# Shaping a minibinder against a DUF952 protein from Bellilinea

The target is a DUF952 domain-containing protein from Bellilinea, and the chain used here may be just one domain of it. The site combines the face of a helix with neighbouring strands and loops. The binder is an 88-residue miniprotein. All structures and outcomes here come from computation, and no affinity has been measured.

Target sequence: MIYHIAEQKEWLKGIELGSYRSDSLRVEGFIHCSTREQVMEVAERLFSDRTDVVVLEIDQESLPVEVRYEIAPNGNAYPHVYGEIPLEAIRRVLVLDWKNRRLEDLSA

Starting binder: QKKLSKKELEKYKKIFKKEFKKLQKKYKDEFEKVAKEHGIKGEEFFKYDAETRKFVLVAFLILLWDEGLIKNVVETNKFVLLFRKINQ

Folding the sequences together gives this model.
Amino acid sequence: MIYHIAEQKEWLKGIELGSYRSDSLRVEGFIHCSTREQVMEVAERLFSDRTDVVVLEIDQESLPVEVRYEIAPNGNAYPHVYGEIPLEAIRRVLVLDWKNRRLEDLSA
Amino acid sequence: QKKLSKKELEKYKKIFKKEFKKLQKKYKDEFEKVAKEHGIKGEEFFKYDAETRKFVLVAFLILLWDEGLIKNVVETNKFVLLFRKINQ
């Protein structure tokens, strides 16, 4: 599983269209993702003041596009998805629980 | 993914209908705008097919989000996740 921190509005548009895309796909050519072990640090570092994001849990093995693990300036390798993510690859929609530093599953 | 039993499916349909009707009433003008743009009668929303209901639901939530009328991702995704659950 890989994880993507998505803007709520981009997630809603993905549902409408049947495939999710972020602005980074247009600007950089890929969607920024994280491993399970990376996602909370990424959320805390880049999204700590955001209330308008969700976390998409993605089955990378079901993706019809290339996933490359590429080194960021901090020396860590992050998964990059080189294309749109079909909704069928999105297994869960999670929210950030800042108080407990974890992801909560909204599927109840 | 596990399929819902008939009993569970009817339970989630009732919850969605109840909660979505509250949202429609609270933001009546916004919902009627979206319904008109999609060529549907708002009072007949639940009689349309799942695909039409999906487009209208998502457009309505986007409008509410753009206007700052809904700001909570848990509340917003409650409707989306319930909708996906009952239409799988």
């Amino acid at each position: 599983m890989i994880y993507h921190i998505a803007e709520q509005k981009e997630w809603l548009k993905g549902i409408e269209l049947g495939s999710y895309r972020s602005d980074s796909l247009r600007v950089e050519g890929f969607i920024h993702c994280s491993t399970r072990e990376q996602v909370m640090e990424v959320a805390e570092r880049l999204f700590s003041d955001r209330t308008d994001v969700v976390v998409l849990e993605i089955d990378q093995e079901s993706l019809p596009v290339e996933v490359r693990y590429e080194i960021a300036p901090n020396g860590n390798a992050y998964p990059h998805v080189y294309g749109e993510i079909p909704l069928e690859a999105i297994r869960r929609v999670l929210v950030l629980d800042w108080k407990n530093r974890r992801l909560e599953d909204l599927s109840a | 993914q596990k399929k819902l039993s008939k009993k569970e499916l009817e339970k989630y349909k009732k919850i969605f209908k109840k909660e979505f009707k509250k949202l429609q009433k609270k933001y009546k003008d916004e919902f009627e705008k979206v319904a008109k743009e999609h060529g549907i009668k708002g009072e007949e929303f639940f009689k349309y097919d799942a695909e039409t209901r999906k487009f209208v639901l998502v457009a309505f939530l986007i409008l509410l989000w753009d206007e700052g009328l809904i700001k909570n991702v848990v509340e917003t995704n409650k409707f989306v996740l319930l909708f996906r659950k009952i239409n799988q």

The target's helix presents hydrophobic W11, L12 and I15 among polar Q8 and charged K9, K13 and E16. Beside it lie the target's D52, V54, V93, V95 and L106. The binder's helix 3 runs along the target helix, while its helix 4 spans that helix and the strands.

Every change is made in the binder, and each variant is compared with the parent sequence, the best design up to that point.

## Helix 3 and the binder's N-terminus

What happens when V58->A shortens a side chain in helix 3? The variant is predicted to bind better. Valine lies against target L12, I15 and E16, and alanine keeps I15 and E16 while letting go of L12. Elsewhere, binder I62 now reaches target K13 and E16, and binder V80 reaches target W11. Removing a branched side chain probably lets the helices settle closer together. This variant becomes the parent sequence.

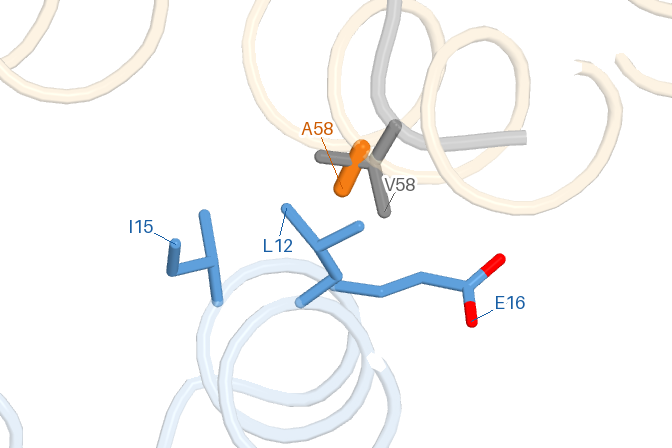
V58->A beside target L12, I15 and E16, with the old side chain in gray, the new one in orange and target residues in blue. Each close-up shows one of several predicted models, with close polar atoms joined by dashes; some don't hold up in repeat predictions, and the text doesn't count them.

And what about K2->R, in the loop at the N-terminus? Predicted binding is essentially unchanged. Both residues are positively charged and neither makes a lasting contact with the target, so the interface has little reason to respond. K2 stays.

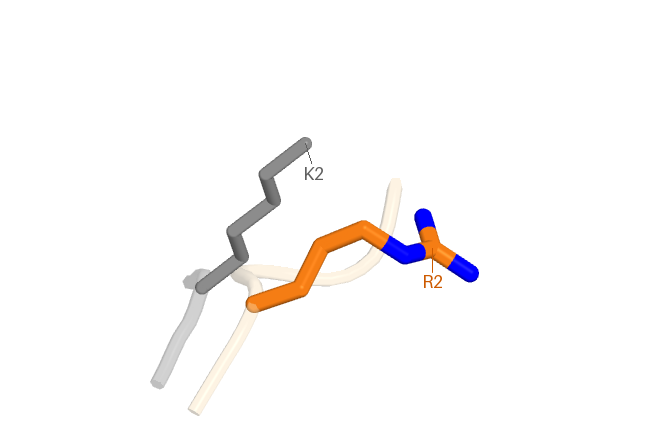
K2->R, with no target residue near enough to be drawn.

## Helices 3 and 4 across the site

How does A59->G/V73->S/T76->E/R84->S, mostly in helix 4, fare? Predicted affinity falls sharply, and the variant cannot be placed reliably on the target. In the parent, A59 only grazes target E16, V73 rests on target Q8, D52 and V54, T76 meets target Q8 and L12, and R84 hydrogen-bonds to the backbone of target L87 and I90. Serine offers neither valine's nonpolar surface nor arginine's reach, glutamate brings charge beside a leucine, and glycine can loosen a helix. Any of these could contribute, and none is kept.

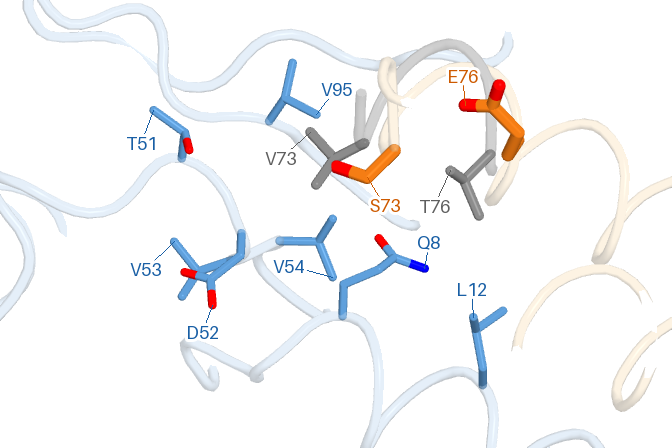
V73->S/T76->E overlaid on the parent's pose, near target Q8, L12, D52 and V54.

What follows from K54->R/V73->P/N77->Q/V80->I, one change in helix 3 and three in helix 4? The predicted effect is strongly negative. R54 adds hydrogen bonds to the backbone of target I15 and E16, and I80 adds contact with target L12. However, P73 trades target Q8 and V54 for T51, and Q77 keeps the hydrogen bond to target W11 but loses the one to Q8, which binder T76 takes up. The longer amide and the proline may disturb how helix 4 sits, whatever is gained elsewhere. The parent stands.

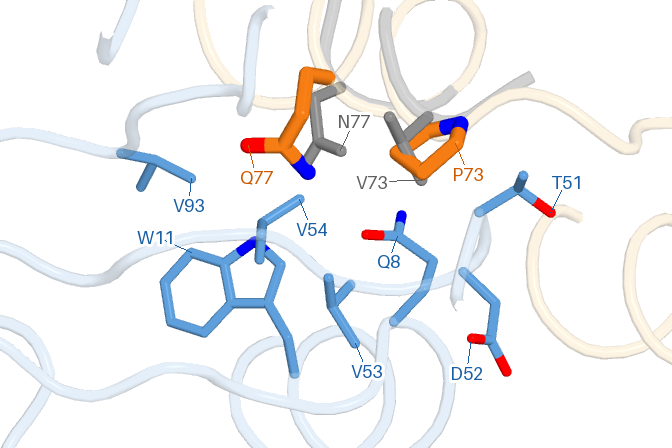
V73->P/N77->Q among target Q8, W11, T51, D52, V54 and V93.

Arginine can pair with glutamate, so what does A58->R do in helix 3? It is predicted to impair binding severely, and no dependable pose emerges. Alanine sits directly against target I15 and E16. Since this change comes alone, it shows that position 58 takes arginine poorly, most likely because there is no room for it even beside an opposite charge. A58 stays.

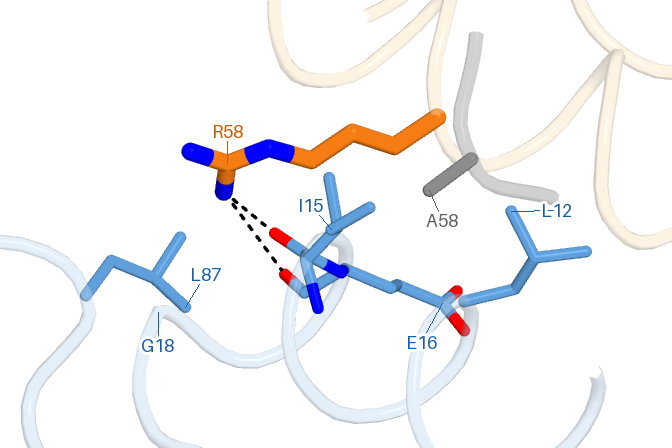
A58->R beside target L12, I15 and E16.

What do we expect from A58->E/I62->V/V74->T/L81->F, spread over both helices? The variant is predicted to bind far worse, with its placement left uncertain. Glutamate at 58 would crowd target I15 and face the like charge of E16. Valine shortens the side chain that covers target L12, K13 and E16. In helix 4, threonine brings a hydroxyl to target V95 and L106, and phenylalanine needs more space than leucine against target V93 and L106. The causes cannot be separated, and the set is dropped.

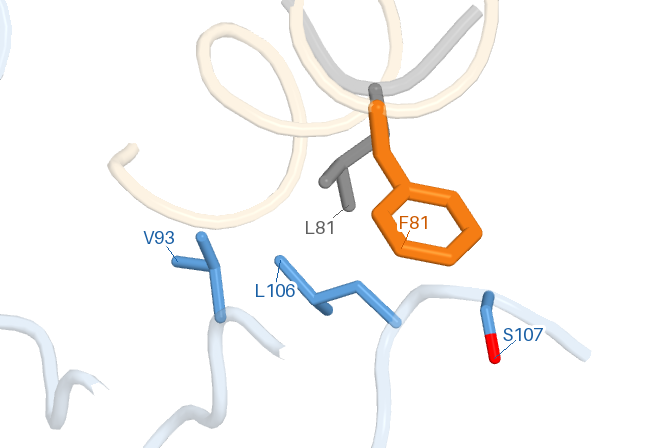
L81->F beside target V93, L106 and S107.

Does it matter if L63->K puts a charge into helix 3? The prediction is about level with the parent's. Neither leucine nor lysine steadily touches the target, although neighbouring I62 does: adjacent residues in a helix point in different directions. Binder T76 loses its contact with target Q8, at no evident cost. The parent keeps L63.

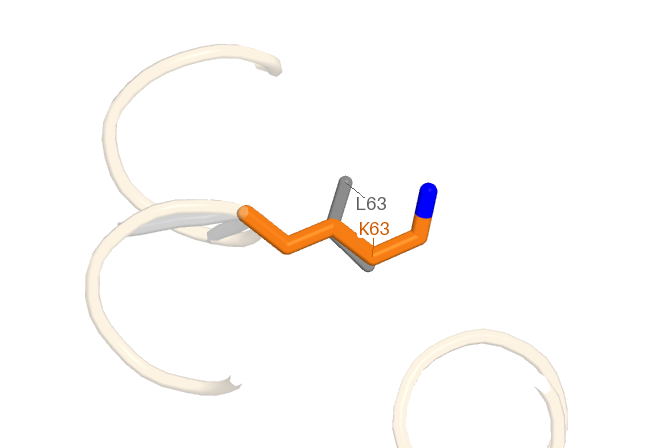
L63->K, with no target residue within drawing range.

Where does A58->V/I62->K/V73->P/V80->L, again in both helices, take us? Predicted affinity drops a long way, and the model finds no convincing arrangement. Valine restores bulk beside target I15 and E16, while lysine replaces isoleucine over target L12 and near positively charged K13. Proline removes a backbone NH near target Q8, D52 and V54, and leucine enlarges the residue against target W11 and I15. Crowding, repulsion and backbone strain are all plausible. Nothing carries forward.

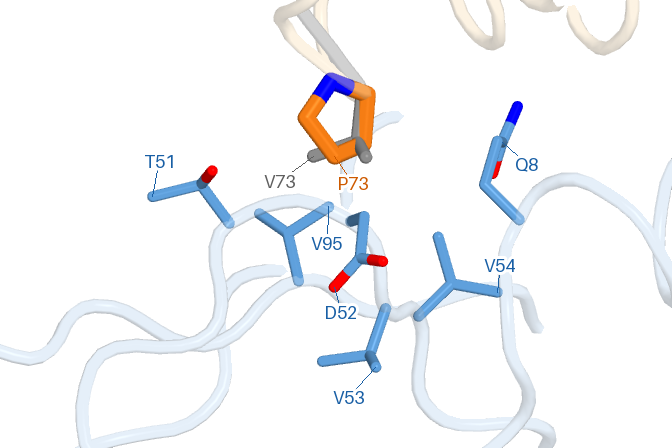
V73->P near target Q8, T51, D52 and V54.

What if the combination is L23->I/I62->K/V73->P/N77->Q, which also involves helix 1? Again the predicted effect is strongly negative, with no trustworthy pose. L23 has no regular contact with the target, whereas I62 covers target L12, V73 meets target Q8, D52 and V54, and N77 hydrogen-bonds to target Q8 and W11. Proline at 73 recurs among sharply lower predictions, but always with other interface changes, so it remains only a suspect. The parent is retained.

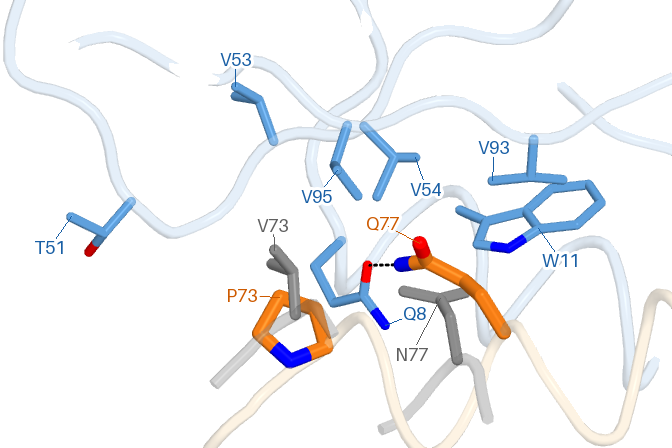
V73->P/N77->Q near target Q8, W11, V54 and V93.

## Around target E16 and Q8

What comes of F55->K/A59->S, one turn apart in helix 3? The pair is predicted to improve binding. F55 lies against target E16, while its replacement lysine only brushes it. Meanwhile, serine at 59 turns alanine's glancing contact with E16 into a hydrogen bond. A hydroxyl and a nearby positive charge plausibly suit a carboxylate better than nonpolar groups do, though neither change is tested alone. Both enter the parent sequence.

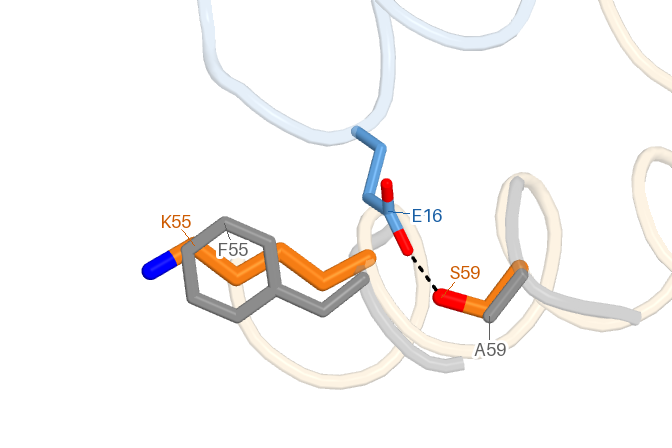
F55->K/A59->S beside target E16.

How do the longer side chains of S59->K/D66->E/V73->Q/N77->M perform in helices 3 and 4? They are predicted to impair binding greatly. K59 loses the hydrogen bond to target E16 and comes close to the like charge of target K13, while E66 preserves the salt bridge with target K9. Q73 hydrogen-bonds to target Q8 and the backbone of V53 in place of valine's packing. M77 lies against target W11, V54 and V93 but gives up asparagine's hydrogen bonds. The repulsion and the lost bonds may outweigh the new contacts, and the variant is set aside.

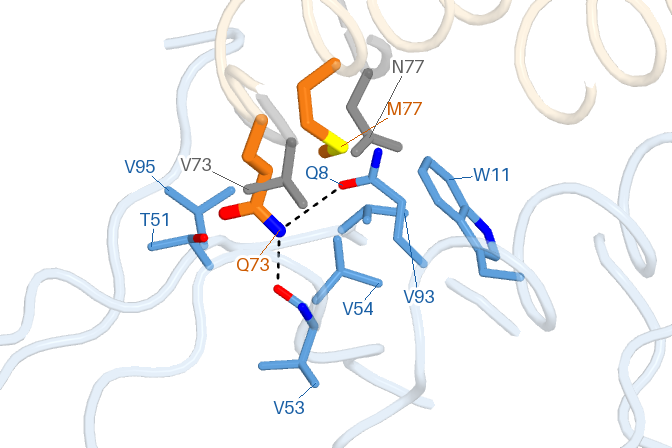
V73->Q/N77->M among target Q8, W11, V53, V54 and V93.

What does K55->E/A58->V do within helix 3? Predicted affinity falls. E55 loses even lysine's faint contact with target E16, and its negative charge is presumably less welcome there. V58 touches target I15 and E16 just as alanine does, but binder K54 loses I15. This fits the earlier predicted preference for alanine over valine, although the charge reversal may share the cost. K55 and A58 remain.

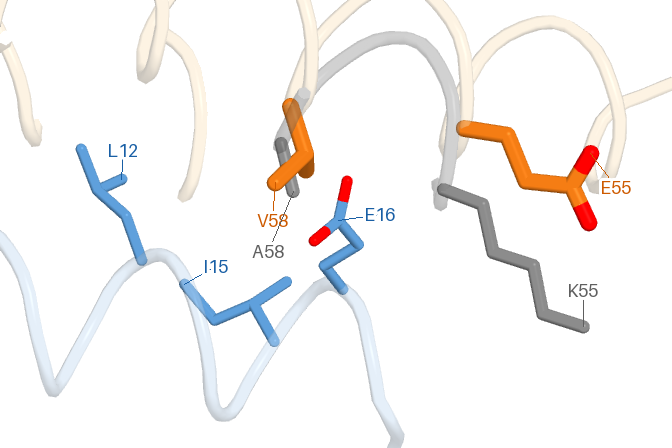
K55->E/A58->V near target L12, I15 and E16.

## Along target L12 and I15

What is the effect of K54->Y/L61->Y in helix 3 together with V80->P/K85->R in helix 4? The variant is predicted to bind much worse. Y54 still meets target I15, but Y61 hardly reaches target L12, P80 loses I15, and R85 loses lysine's slight contact with target S107. The whole binder shifts: its A58 and W65 gain target L12, while its V73 leaves target D52 and V54. A proline within helix 4 and a bulky ring at 61 could each force such a move. The parent is unchanged.

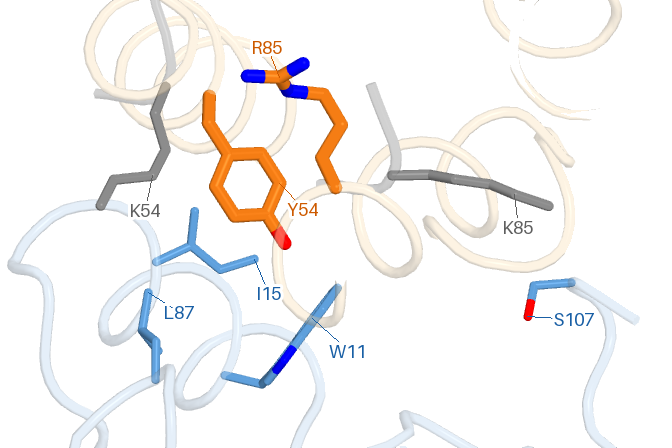
K54->Y/K85->R with target W11, I15, L87 and S107.

What about L61->I/W65->Y/K71->I/K85->T, in both helices and the loop between them? Here the predicted effect is large and negative. I61 still touches target L12, but Y65 keeps only target Q8 where tryptophan also covers D52. Position 71 makes no stable contact either way, and T85 no longer brushes target S107. Binder K54, V73 and T76 also lose contacts, though K78 gains target L106. The smaller ring and the differently branched side chain at 61 may alter the fit across the site. These changes are discarded.

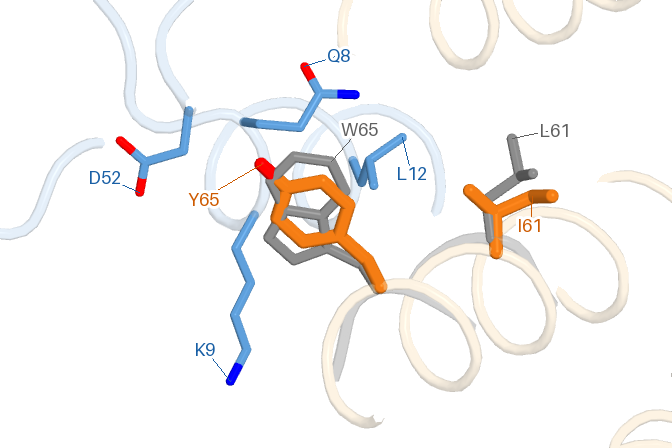
L61->I/W65->Y beside target Q8, K9, L12 and D52.

And how does K54->R/L63->K/T76->S/F79->Y, two changes in each helix, turn out? Predicted affinity rises. R54 keeps lysine's packing on target I15 and adds a hydrogen bond to its backbone. S76 exchanges threonine's contact with target L12 for a hydrogen bond to target Q8. Positions 63 and 79 stay clear of the target, and binder V74 loses target V95. The new hydrogen bonds are a plausible explanation, but no single change can take the credit. All four pass into the parent sequence.

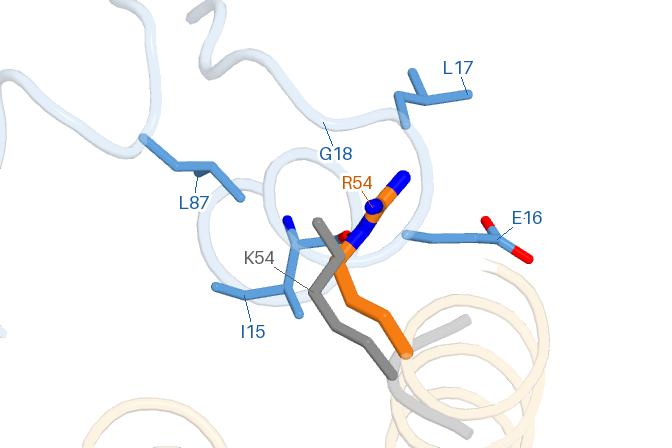
K54->R near target I15, E16, L17 and G18.

What happens with K28->P/S76->V, in helices 2 and 4? Predicted binding stays about the same. Position 28 has no sustained contact with the target before or after. V76 packs against target Q8 where serine forms a hydrogen bond, which suggests that this bond is dispensable and that a small nonpolar residue serves about as well. The parent keeps K28 and S76.

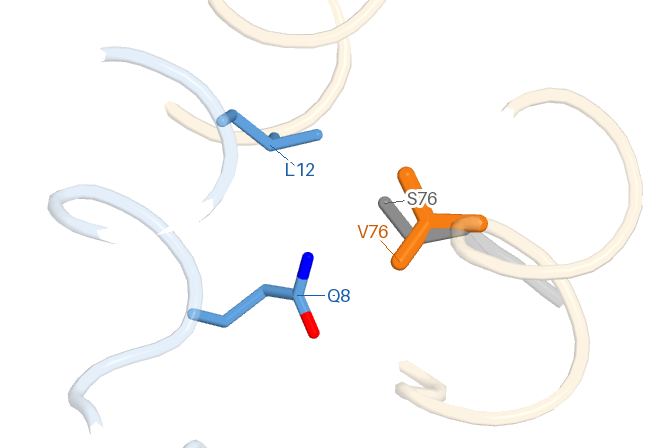
S76->V beside target Q8 and L12.

Within helix 3, what does the pairing A58->Y/I62->V give? It is predicted to impair binding heavily. Y58 still contacts target I15 and E16, and V62 keeps target L12 and E16 but loses K13. Binder R54, L61 and D66 lose their packing on target I15, L12 and K9 respectively, while binder W65 gains K9 and L12. The ring may wedge the helices apart, consistent with the other large residues tried at 58. Neither change is adopted.

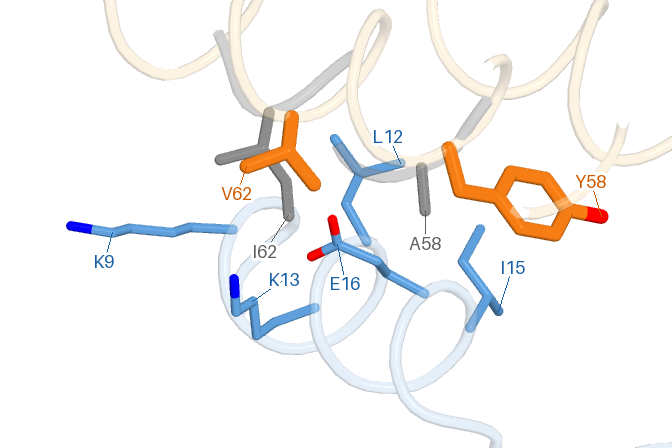
A58->Y/I62->V along target K9, L12, K13, I15 and E16.

## Around target W11

How does L61->W/N77->I, one change in each helix, compare with the parent? The variant is predicted to bind far worse. W61 touches target L12, as leucine does. I77 meets target V54 and V93, but its hydrocarbon side chain cannot form asparagine's hydrogen bonds to target Q8 and W11. Binder D66 and L81 also lose packing on target K9 and L106. Leaving polar groups without their partner is a likely cost, though the bulk of W61 may matter too. The parent holds.

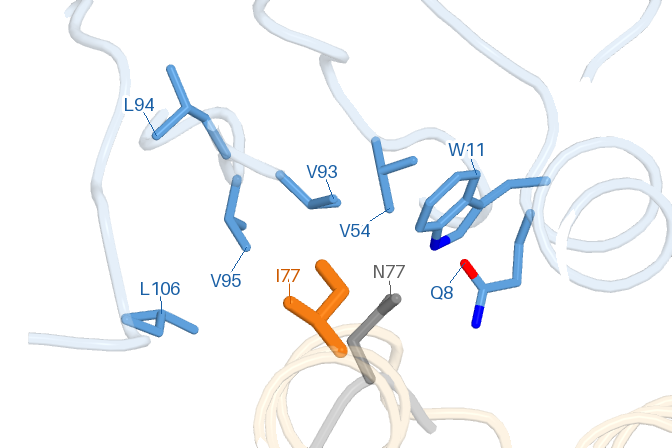
N77->I among target Q8, W11, V54, V93 and L106.

What results from K55->E/D66->N/S76->T/R84->Y, across helices 3 and 4? The predicted effect is negative. E55 puts a like charge at the fringe of target E16, and neutral N66 gives up the salt bridge with target K9. T76 returns to target L12 in place of Q8. Y84 rests on target L87, but loses arginine's contact with target W11 and its hydrogen bonds to the backbone of L87 and I90. Poorer charge matching and lost hydrogen bonds probably add up, and the variant is not kept.

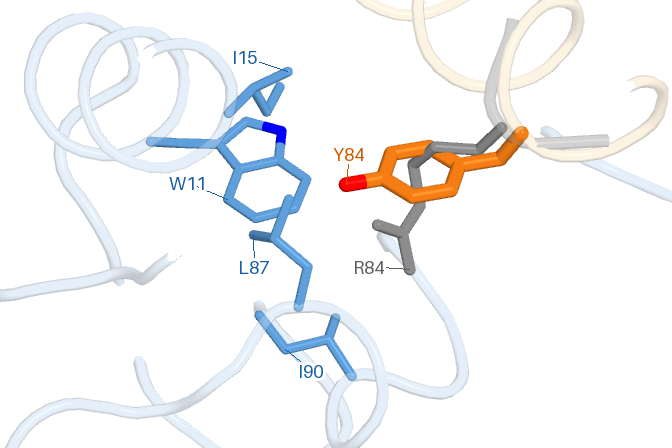
R84->Y beside target W11, I15, L87 and I90.

## The whole interface

The best design overall carries K54->R/F55->K/V58->A/A59->S/L63->K/T76->S/F79->Y. It is predicted to bind far better than the starting binder, and its interface is modelled with confidence.

Final binder: QKKLSKKELEKYKKIFKKEFKKLQKKYKDEFEKVAKEHGIKGEEFFKYDAETRRKVLASFLIKLWDEGLIKNVVESNKYVLLFRKINQ

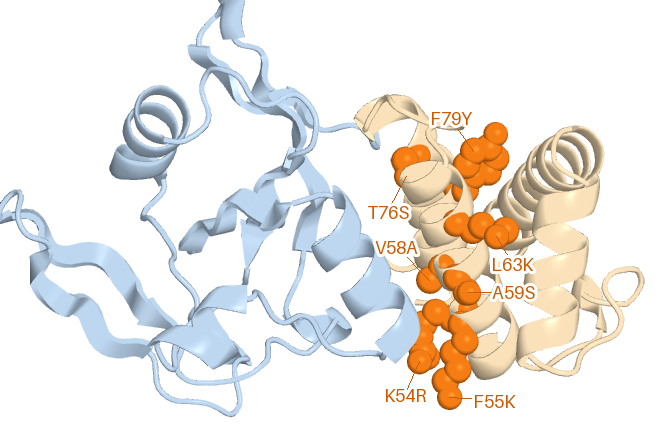
The whole final complex, with the target in pale blue, the binder in pale orange and side chains that differ from the start as orange spheres.

So what does this target want from a binder? Along helix 3, the predictions favor a very small residue at 58, against target I15 and E16. This is the firmest lesson, since single changes rank alanine above both valine and arginine. Around it they favor aliphatic L61 and I62 over target L12, a broad W65 over target Q8 and D52, and acidic D66 opposite target K9. Near target I15 and E16, they favor R54 reaching the backbone, with K55 and a small hydrogen-bonding S59.

Along helix 4, the predictions favor keeping N77, whose short amide bonds to target Q8 and W11, and R84, which reaches the backbone of target L87 and I90. Hydrophobic V73, V74, V80 and L81 cover target V54, L106, W11, I15 and V93, while position 76 accepts a small residue, polar or not. Apart from position 58, these interface preferences rest on combined changes and are less certain.

The predictions argue against bulk at 58, large rings at 61, proline in helix 4, replacing N77, and like charges near target K13 or E16. Single changes off the interface, at 2 and 63, make little predicted difference.